# A nanobody against an archaeal HxlR-type protein, swap by swap

The surface our binder covers runs from the face of a helix, across neighboring strands, and out onto a loop, mixing hydrophobic side chains with polar and charged ones. It belongs to an HTH hxlR-type domain-containing protein from unclassified Theionarchaea.

Here is the target: MPKIKRELEYRFLYTLGLKGTIRILKFLKKHGKGQYKDLLELDLIVSTLNDRVRTLIKMGLISHNITLIEKREEWYTLTKKGKKVLNLVLKLEKVIKEQ

And here is our starting nanobody: EVQLVESGGGVVQPGGSLRLSCAASGFTDAITAMYWYRQAAGIERELIASIIYEGETKYVDSVKGRFTISRDNSENTMYLQMNSLRAEDTGLYYCTAVELRLGGGRSSQDLYWGQGTLVTVSS

All the structures and outcomes we will look at are computed predictions, unverified by measurement. Each design makes one swap in the reference, meaning the best design so far. Residues are numbered sequentially along each chain, without an antibody scheme.

## T32E

We begin in CDR1, where Thr32 touches the target's Ile57 and His64 and hydrogen-bonds to the histidine. T32E, placed in the starting design, shifts predicted binding unfavorably, so threonine stays. No reliable pose emerges, but a longer, charged side chain may fit poorly here.

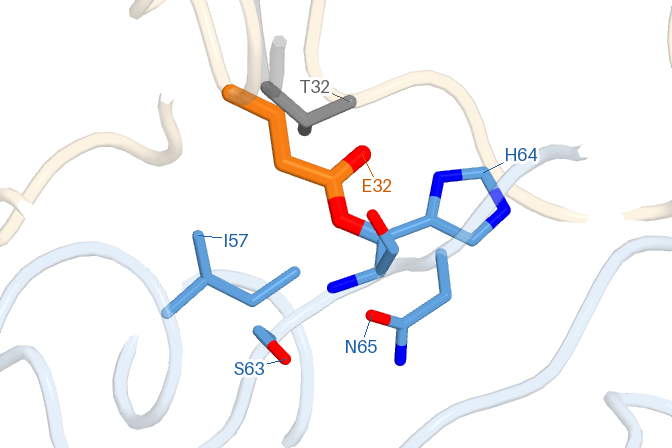
T32E, with the old side chain gray, the new one orange, and target residues Ile57, Ser63, His64 and Asn65 blue. Here and below, any dashes link polar atoms that lie close in one sampled model; the description keeps to bonds found in a majority of the models.

## L100Y

In CDR3, Leu100 lies among the target's Arg54, Ile57, His64 and Tyr76. Our calculations indicate that L100Y disfavors complex formation, and we keep leucine. The pose is too uncertain to read, though tyrosine may simply be too big.

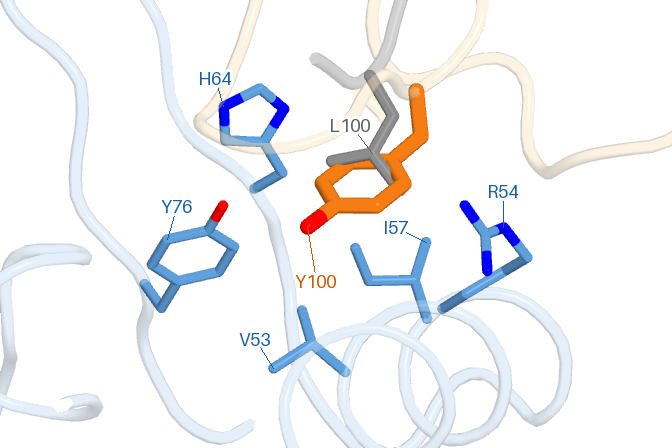
L100Y among target residues Arg54, Ile57, His64 and Tyr76.

## Q109F

Further along CDR3, Gln109 has no lasting contact with the target. With Q109F in place, the binder is predicted to outbind the reference by a wide margin, and it becomes our new reference.

The ring lies against the target's His64, Ile66, Arg72 and Glu74, and its backbone hydrogen-bonds to Arg72. Elsewhere, binder Glu56 reaches target Thr79 and Lys80, and binder Leu102 gains a backbone hydrogen bond to target Arg54, while binder Leu100 leaves target Ile57. The gain probably comes from burying nonpolar surface, which even arginine and glutamate offer along their carbon chains.

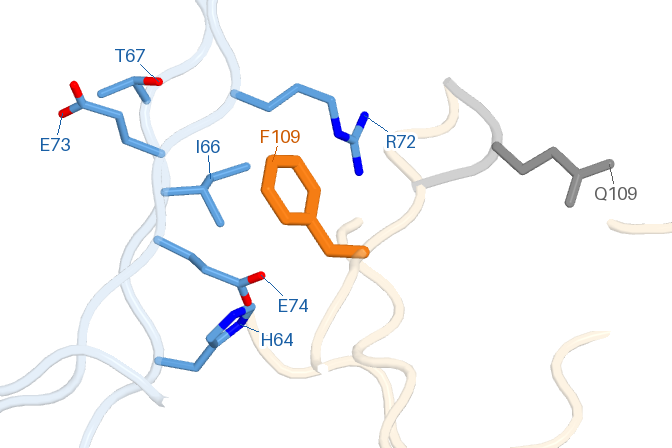
Q109F, with the old binder laid onto the new pose, near target residues His64, Ile66, Arg72 and Glu74.

## R106K

Arg106, in CDR3, only grazes the target's Tyr36. R106K leaves modelled binding where it was, so arginine stays. Lysine keeps both the charge and the faint contact, so the target likely sees little difference.

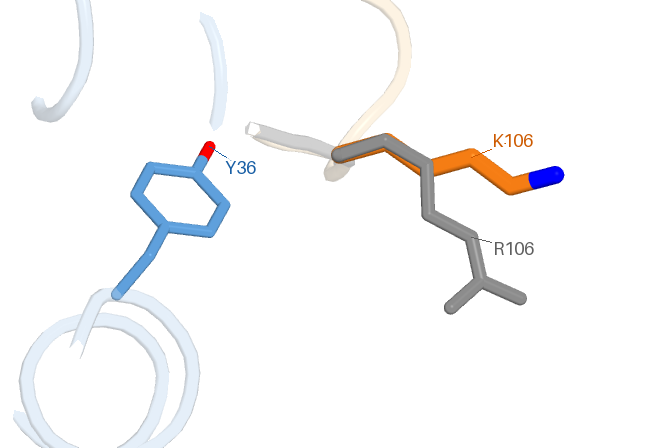
R106K beside target Tyr36.

## Y53F

Now to CDR2, where Tyr53 rests on Ile57 and Lys58 of the target's helix. Our calculations indicate that Y53F is neutral toward complex formation, and the reference stands. Phenylalanine keeps the Lys58 contact, though not the one with Ile57. The hydroxyl seems dispensable.

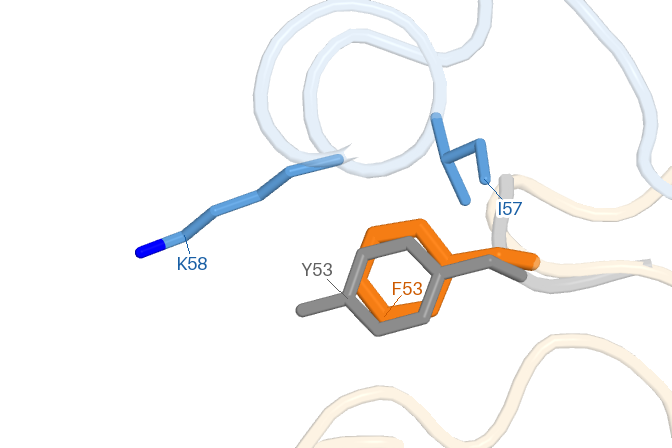
Y53F beside target Ile57 and Lys58.

## Y53Q

What if that same tyrosine, against target Ile57 and Lys58, becomes glutamine? With Y53Q in place, the binder is expected to underperform the reference, so we keep tyrosine. Glutamine hardly reaches either residue, and binder Glu56 loses its hold on target Thr79 and Lys80. Taken with phenylalanine, this suggests that the ring's broad nonpolar face is what matters.

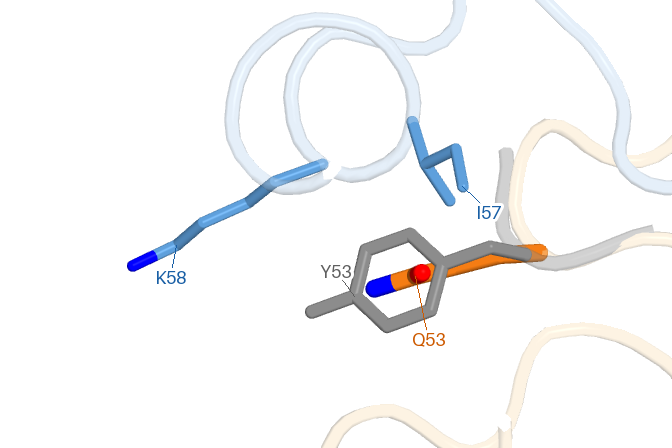
Y53Q beside target Ile57 and Lys58.

## I52K

Next door in CDR2, Ile52 only brushes the target's Ser63 and Thr79. I52K shifts predicted binding favorably, and we carry it forward.

Lysine hydrogen-bonds to the target's Ser63 and Asn65 and to the backbone of His64. Binder Glu54 also settles against target Ser63 and Thr79, bonding to the serine, while binder Glu56 lets go of target Thr79 and Lys80. This polar stretch of strand probably rewards a hydrogen-bond donor, which isoleucine's side chain lacks.

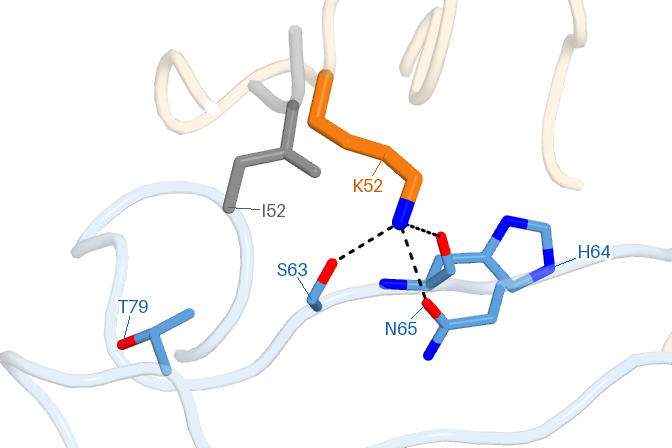
I52K with target Ser63, His64, Asn65 and Thr79.

## R106K alongside Lys52

In the updated reference, Arg106 still just skims target Tyr36. Our calculations find R106K neutral toward complex formation here too, and we leave it out. Lysine again sits at the margin, apparently unaffected by the change in CDR2.

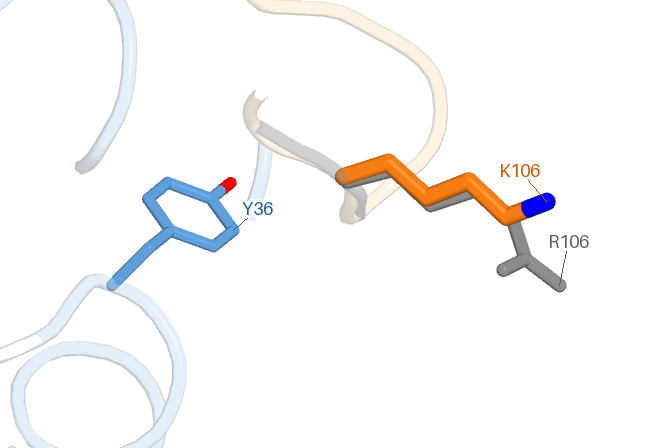
R106K next to target Tyr36.

## A30L

Back in CDR1, Ala30 makes no consistent contact with the target. With A30L in place, the binder is predicted to outbind the reference and takes over that role.

Leucine reaches the target's Ile57 and Lys58, while binder Thr32 gives up its contact with Ile57. The longer hydrophobic side chain likely covers a part of the helix that alanine's methyl group cannot reach.

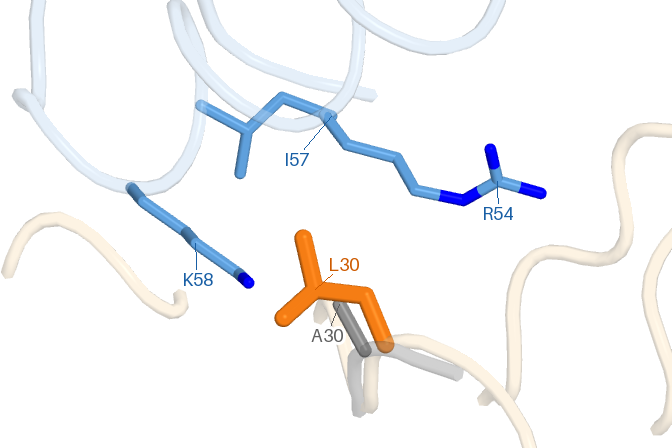
A30L with target Arg54, Ile57 and Lys58.

## L30I

Now we trade that leucine, lying against target Ile57 and Lys58, for its isomer. L30I leaves computed binding unchanged, and leucine stays. Isoleucine holds both contacts and adds target Arg54, so hydrophobic bulk seems to count for more than branching.

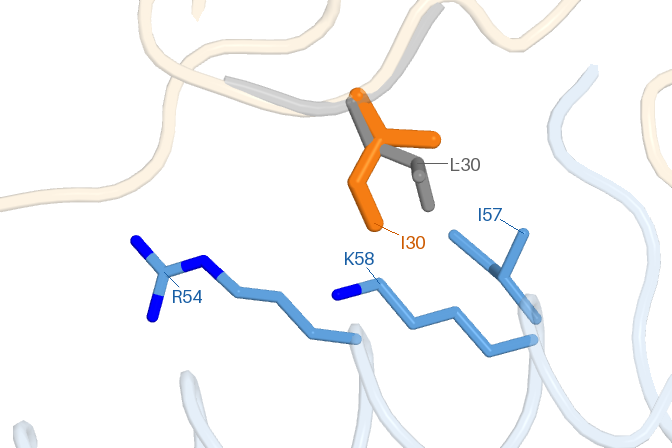
L30I with target Arg54, Ile57 and Lys58.

## R106S

This swap takes both length and charge from Arg106, at the fringe of target Tyr36. Our calculations indicate that R106S neither favors nor disfavors the complex, so the reference holds. Serine makes the same glancing contact, suggesting that this side chain contributes little.

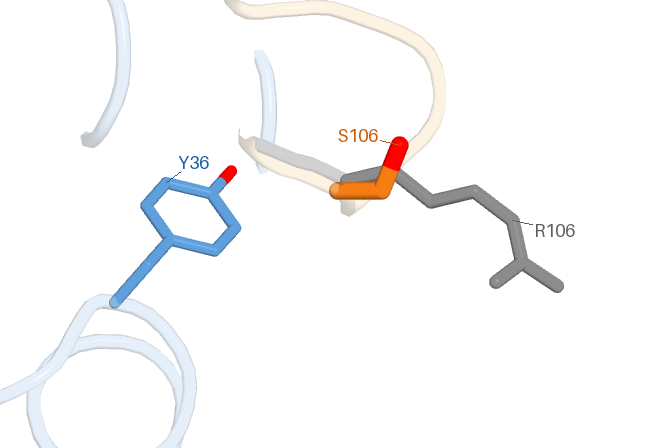
R106S beside target Tyr36.

## L100H

We return to Leu100 in CDR3, which by now touches only His64 on the target. With L100H in place, the binder appears in the model to match the reference, and we retain leucine.

Histidine contacts target His64 and Tyr76, hydrogen-bonding to the latter, and binder Thr32 regains target Ile57. This smaller ring may fit where tyrosine does not, although those two swaps have different references.

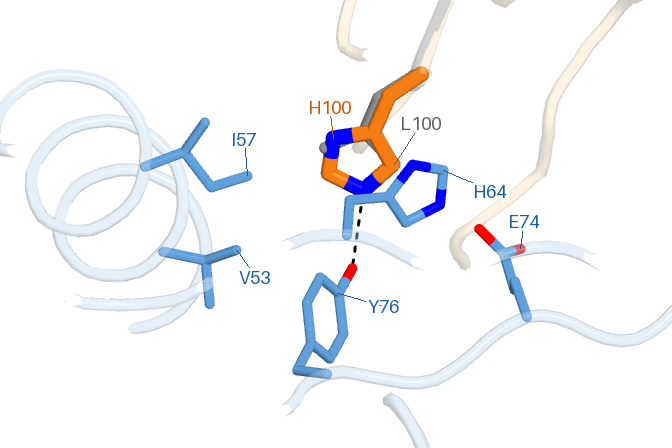
L100H among target Val53, Ile57, His64, Glu74 and Tyr76.

## K52Q

In CDR2, Lys52 bonds to the target's Ser63, Asn65 and His64 backbone. K52Q leaves predicted binding where it was, and lysine stays. Glutamine loses Asn65 but keeps the other bonds, so hydrogen bonding probably matters more here than positive charge.

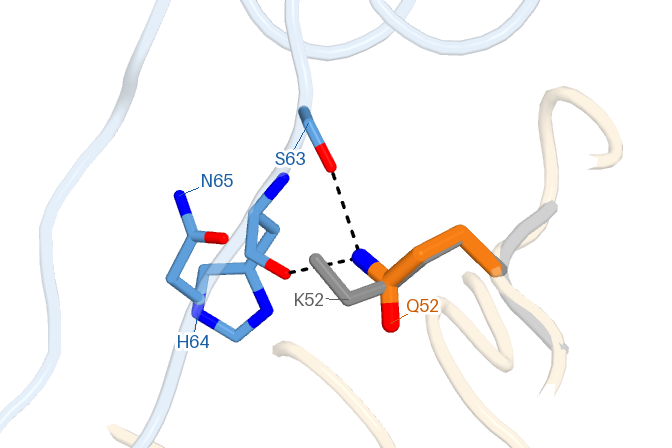
K52Q with target Ser63, His64 and Asn65.

## F109Y

Phe109, in CDR3, now lies against the target's Ile66, Arg72 and Glu74. Our calculations indicate that F109Y is neutral toward complex formation, so we keep phenylalanine. Tyrosine preserves those contacts and the backbone bond to Arg72, and adds a hydrogen bond to the backbone of target Thr67. That bond may only repay the cost of taking the hydroxyl out of water.

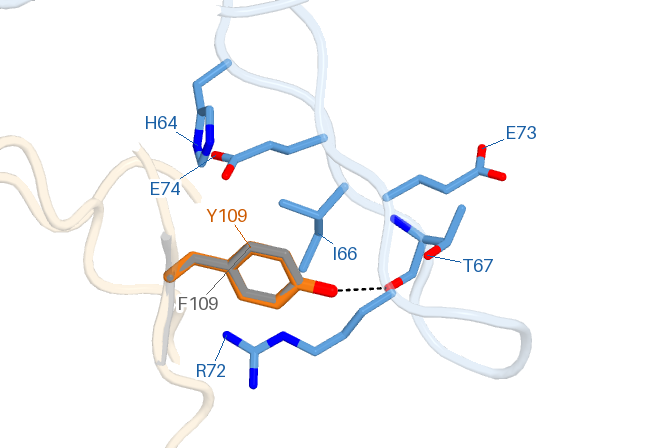
F109Y with target Ile66, Thr67, Arg72 and Glu74.

## S107Y

Nearby in CDR3, Ser107 touches target Tyr36 and hydrogen-bonds to target Glu74. With S107Y in place, the binder is expected to match the reference, and serine stays.

Tyrosine spreads over the target's Tyr36, Glu74 and Tyr76, bonding to Glu74 and Tyr76, and the loop's backbone gains bonds to target Asn50. But binder Leu102 leaves Tyr36, and binder Ser108 loses its backbone bond to Glu74. The gains and losses plausibly cancel.

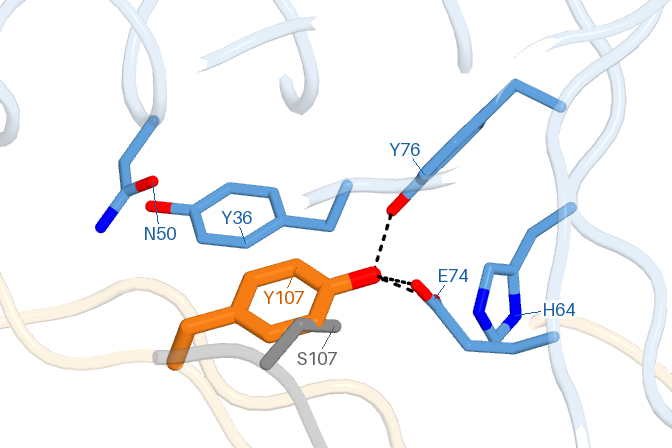
S107Y with target Tyr36, Asn50, Glu74 and Tyr76.

## E54R

Here we reverse a charge in CDR2, where Glu54 contacts the target's Gly60, Ser63 and Thr79 and bonds to the serine. E54R leaves modelled binding about level, so it is not carried forward.

Arginine lies instead along the target's Lys58, Met59 and Gly60, close to the positive charge of its Lys81. The new packing may offset that repulsion and the lost bond.

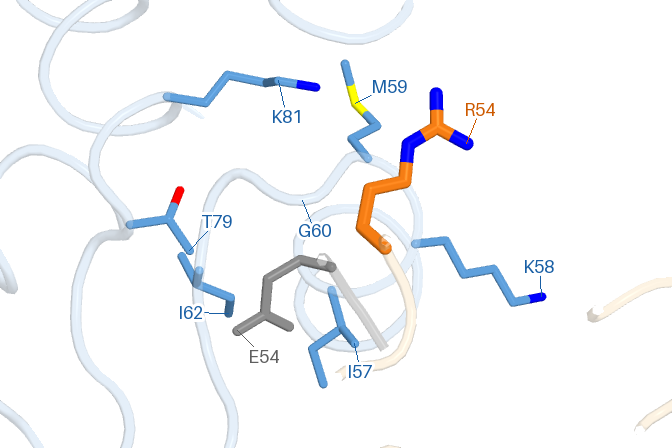
E54R with target Lys58, Met59, Gly60, Thr79 and Lys81.

## G103P

Gly103, in CDR3, scarcely meets the target's Asn50. Our calculations indicate that G103P makes little difference to complex formation, and glycine stays. Proline has no stable contact, while the backbone bond of binder Leu102 moves from target Arg54 to Asn50. The loop seems able to absorb a stiffer residue.

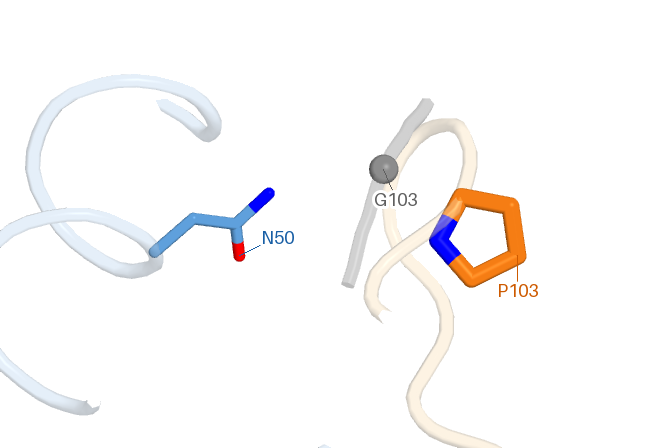
G103P near target Asn50.

## T32Y

In CDR1, Thr32 still touches and hydrogen-bonds to target His64. With T32Y in place, the binder is predicted to underperform the reference, so threonine stays.

Tyrosine contacts the target's Ile57, Ser63 and His64, bonding to Ser63 and the His64 backbone. Among other shifts, binder Leu30 loses target Lys58, and binder Ser108 loses target Glu74. The contacts alone do not explain the result, but since glutamate also fares worse, this position may need a small residue.

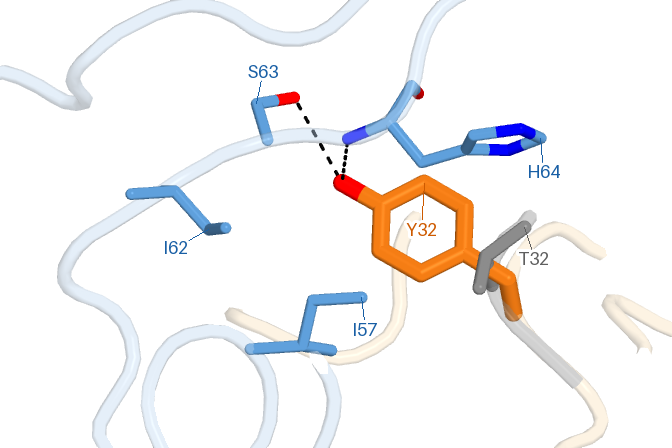
T32Y with target Ile57, Ile62, Ser63 and His64.

## A30L, I52K and Q109F together

The best design overall carries these three swaps, one in each CDR, and is predicted to bind far better than the start, with a confidently modelled interface.

Here is its sequence: EVQLVESGGGVVQPGGSLRLSCAASGFTDLITAMYWYRQAAGIERELIASIKYEGETKYVDSVKGRFTISRDNSENTMYLQMNSLRAEDTGLYYCTAVELRLGGGRSSFDLYWGQGTLVTVSS

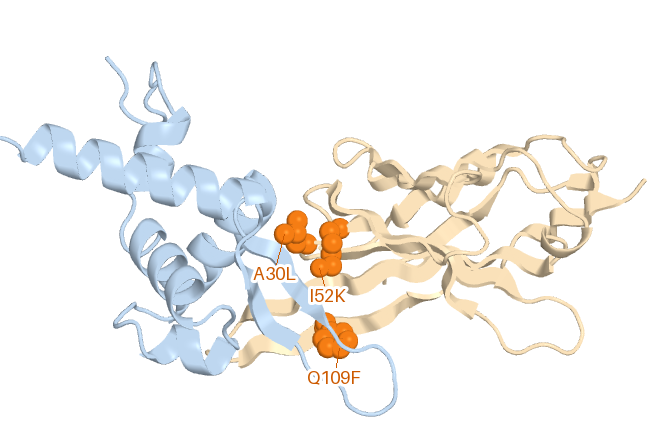
The whole final complex, with the target pale blue, the binder pale orange, and the side chains from A30L, I52K and Q109F as orange spheres.

So what does this target want? The predictions favor, above all, an aromatic ring at binder position 109, against the target's Ile66, Arg72 and Glu74. Over the helix at target Ile57 and Lys58, they favor leucine or isoleucine at binder position 30 and an aromatic ring at 53. Along the strand at target Ser63 and His64, they favor a long hydrogen-bond donor at binder position 52, either lysine or glutamine.

Binder Asp29 forms a salt bridge with target Arg54, and the binder's Tyr35, Val98 and Leu102 add packing, though no swap tests these. Binder positions 54, 103, 106 and 107 tolerate the swaps tried without predicted gain, even when new contacts appear.

As for what to avoid, the predictions argue against glutamine at binder position 53, tyrosine at 100, where leucine or histidine serves, and glutamate or tyrosine at 32, where they favor the compact threonine.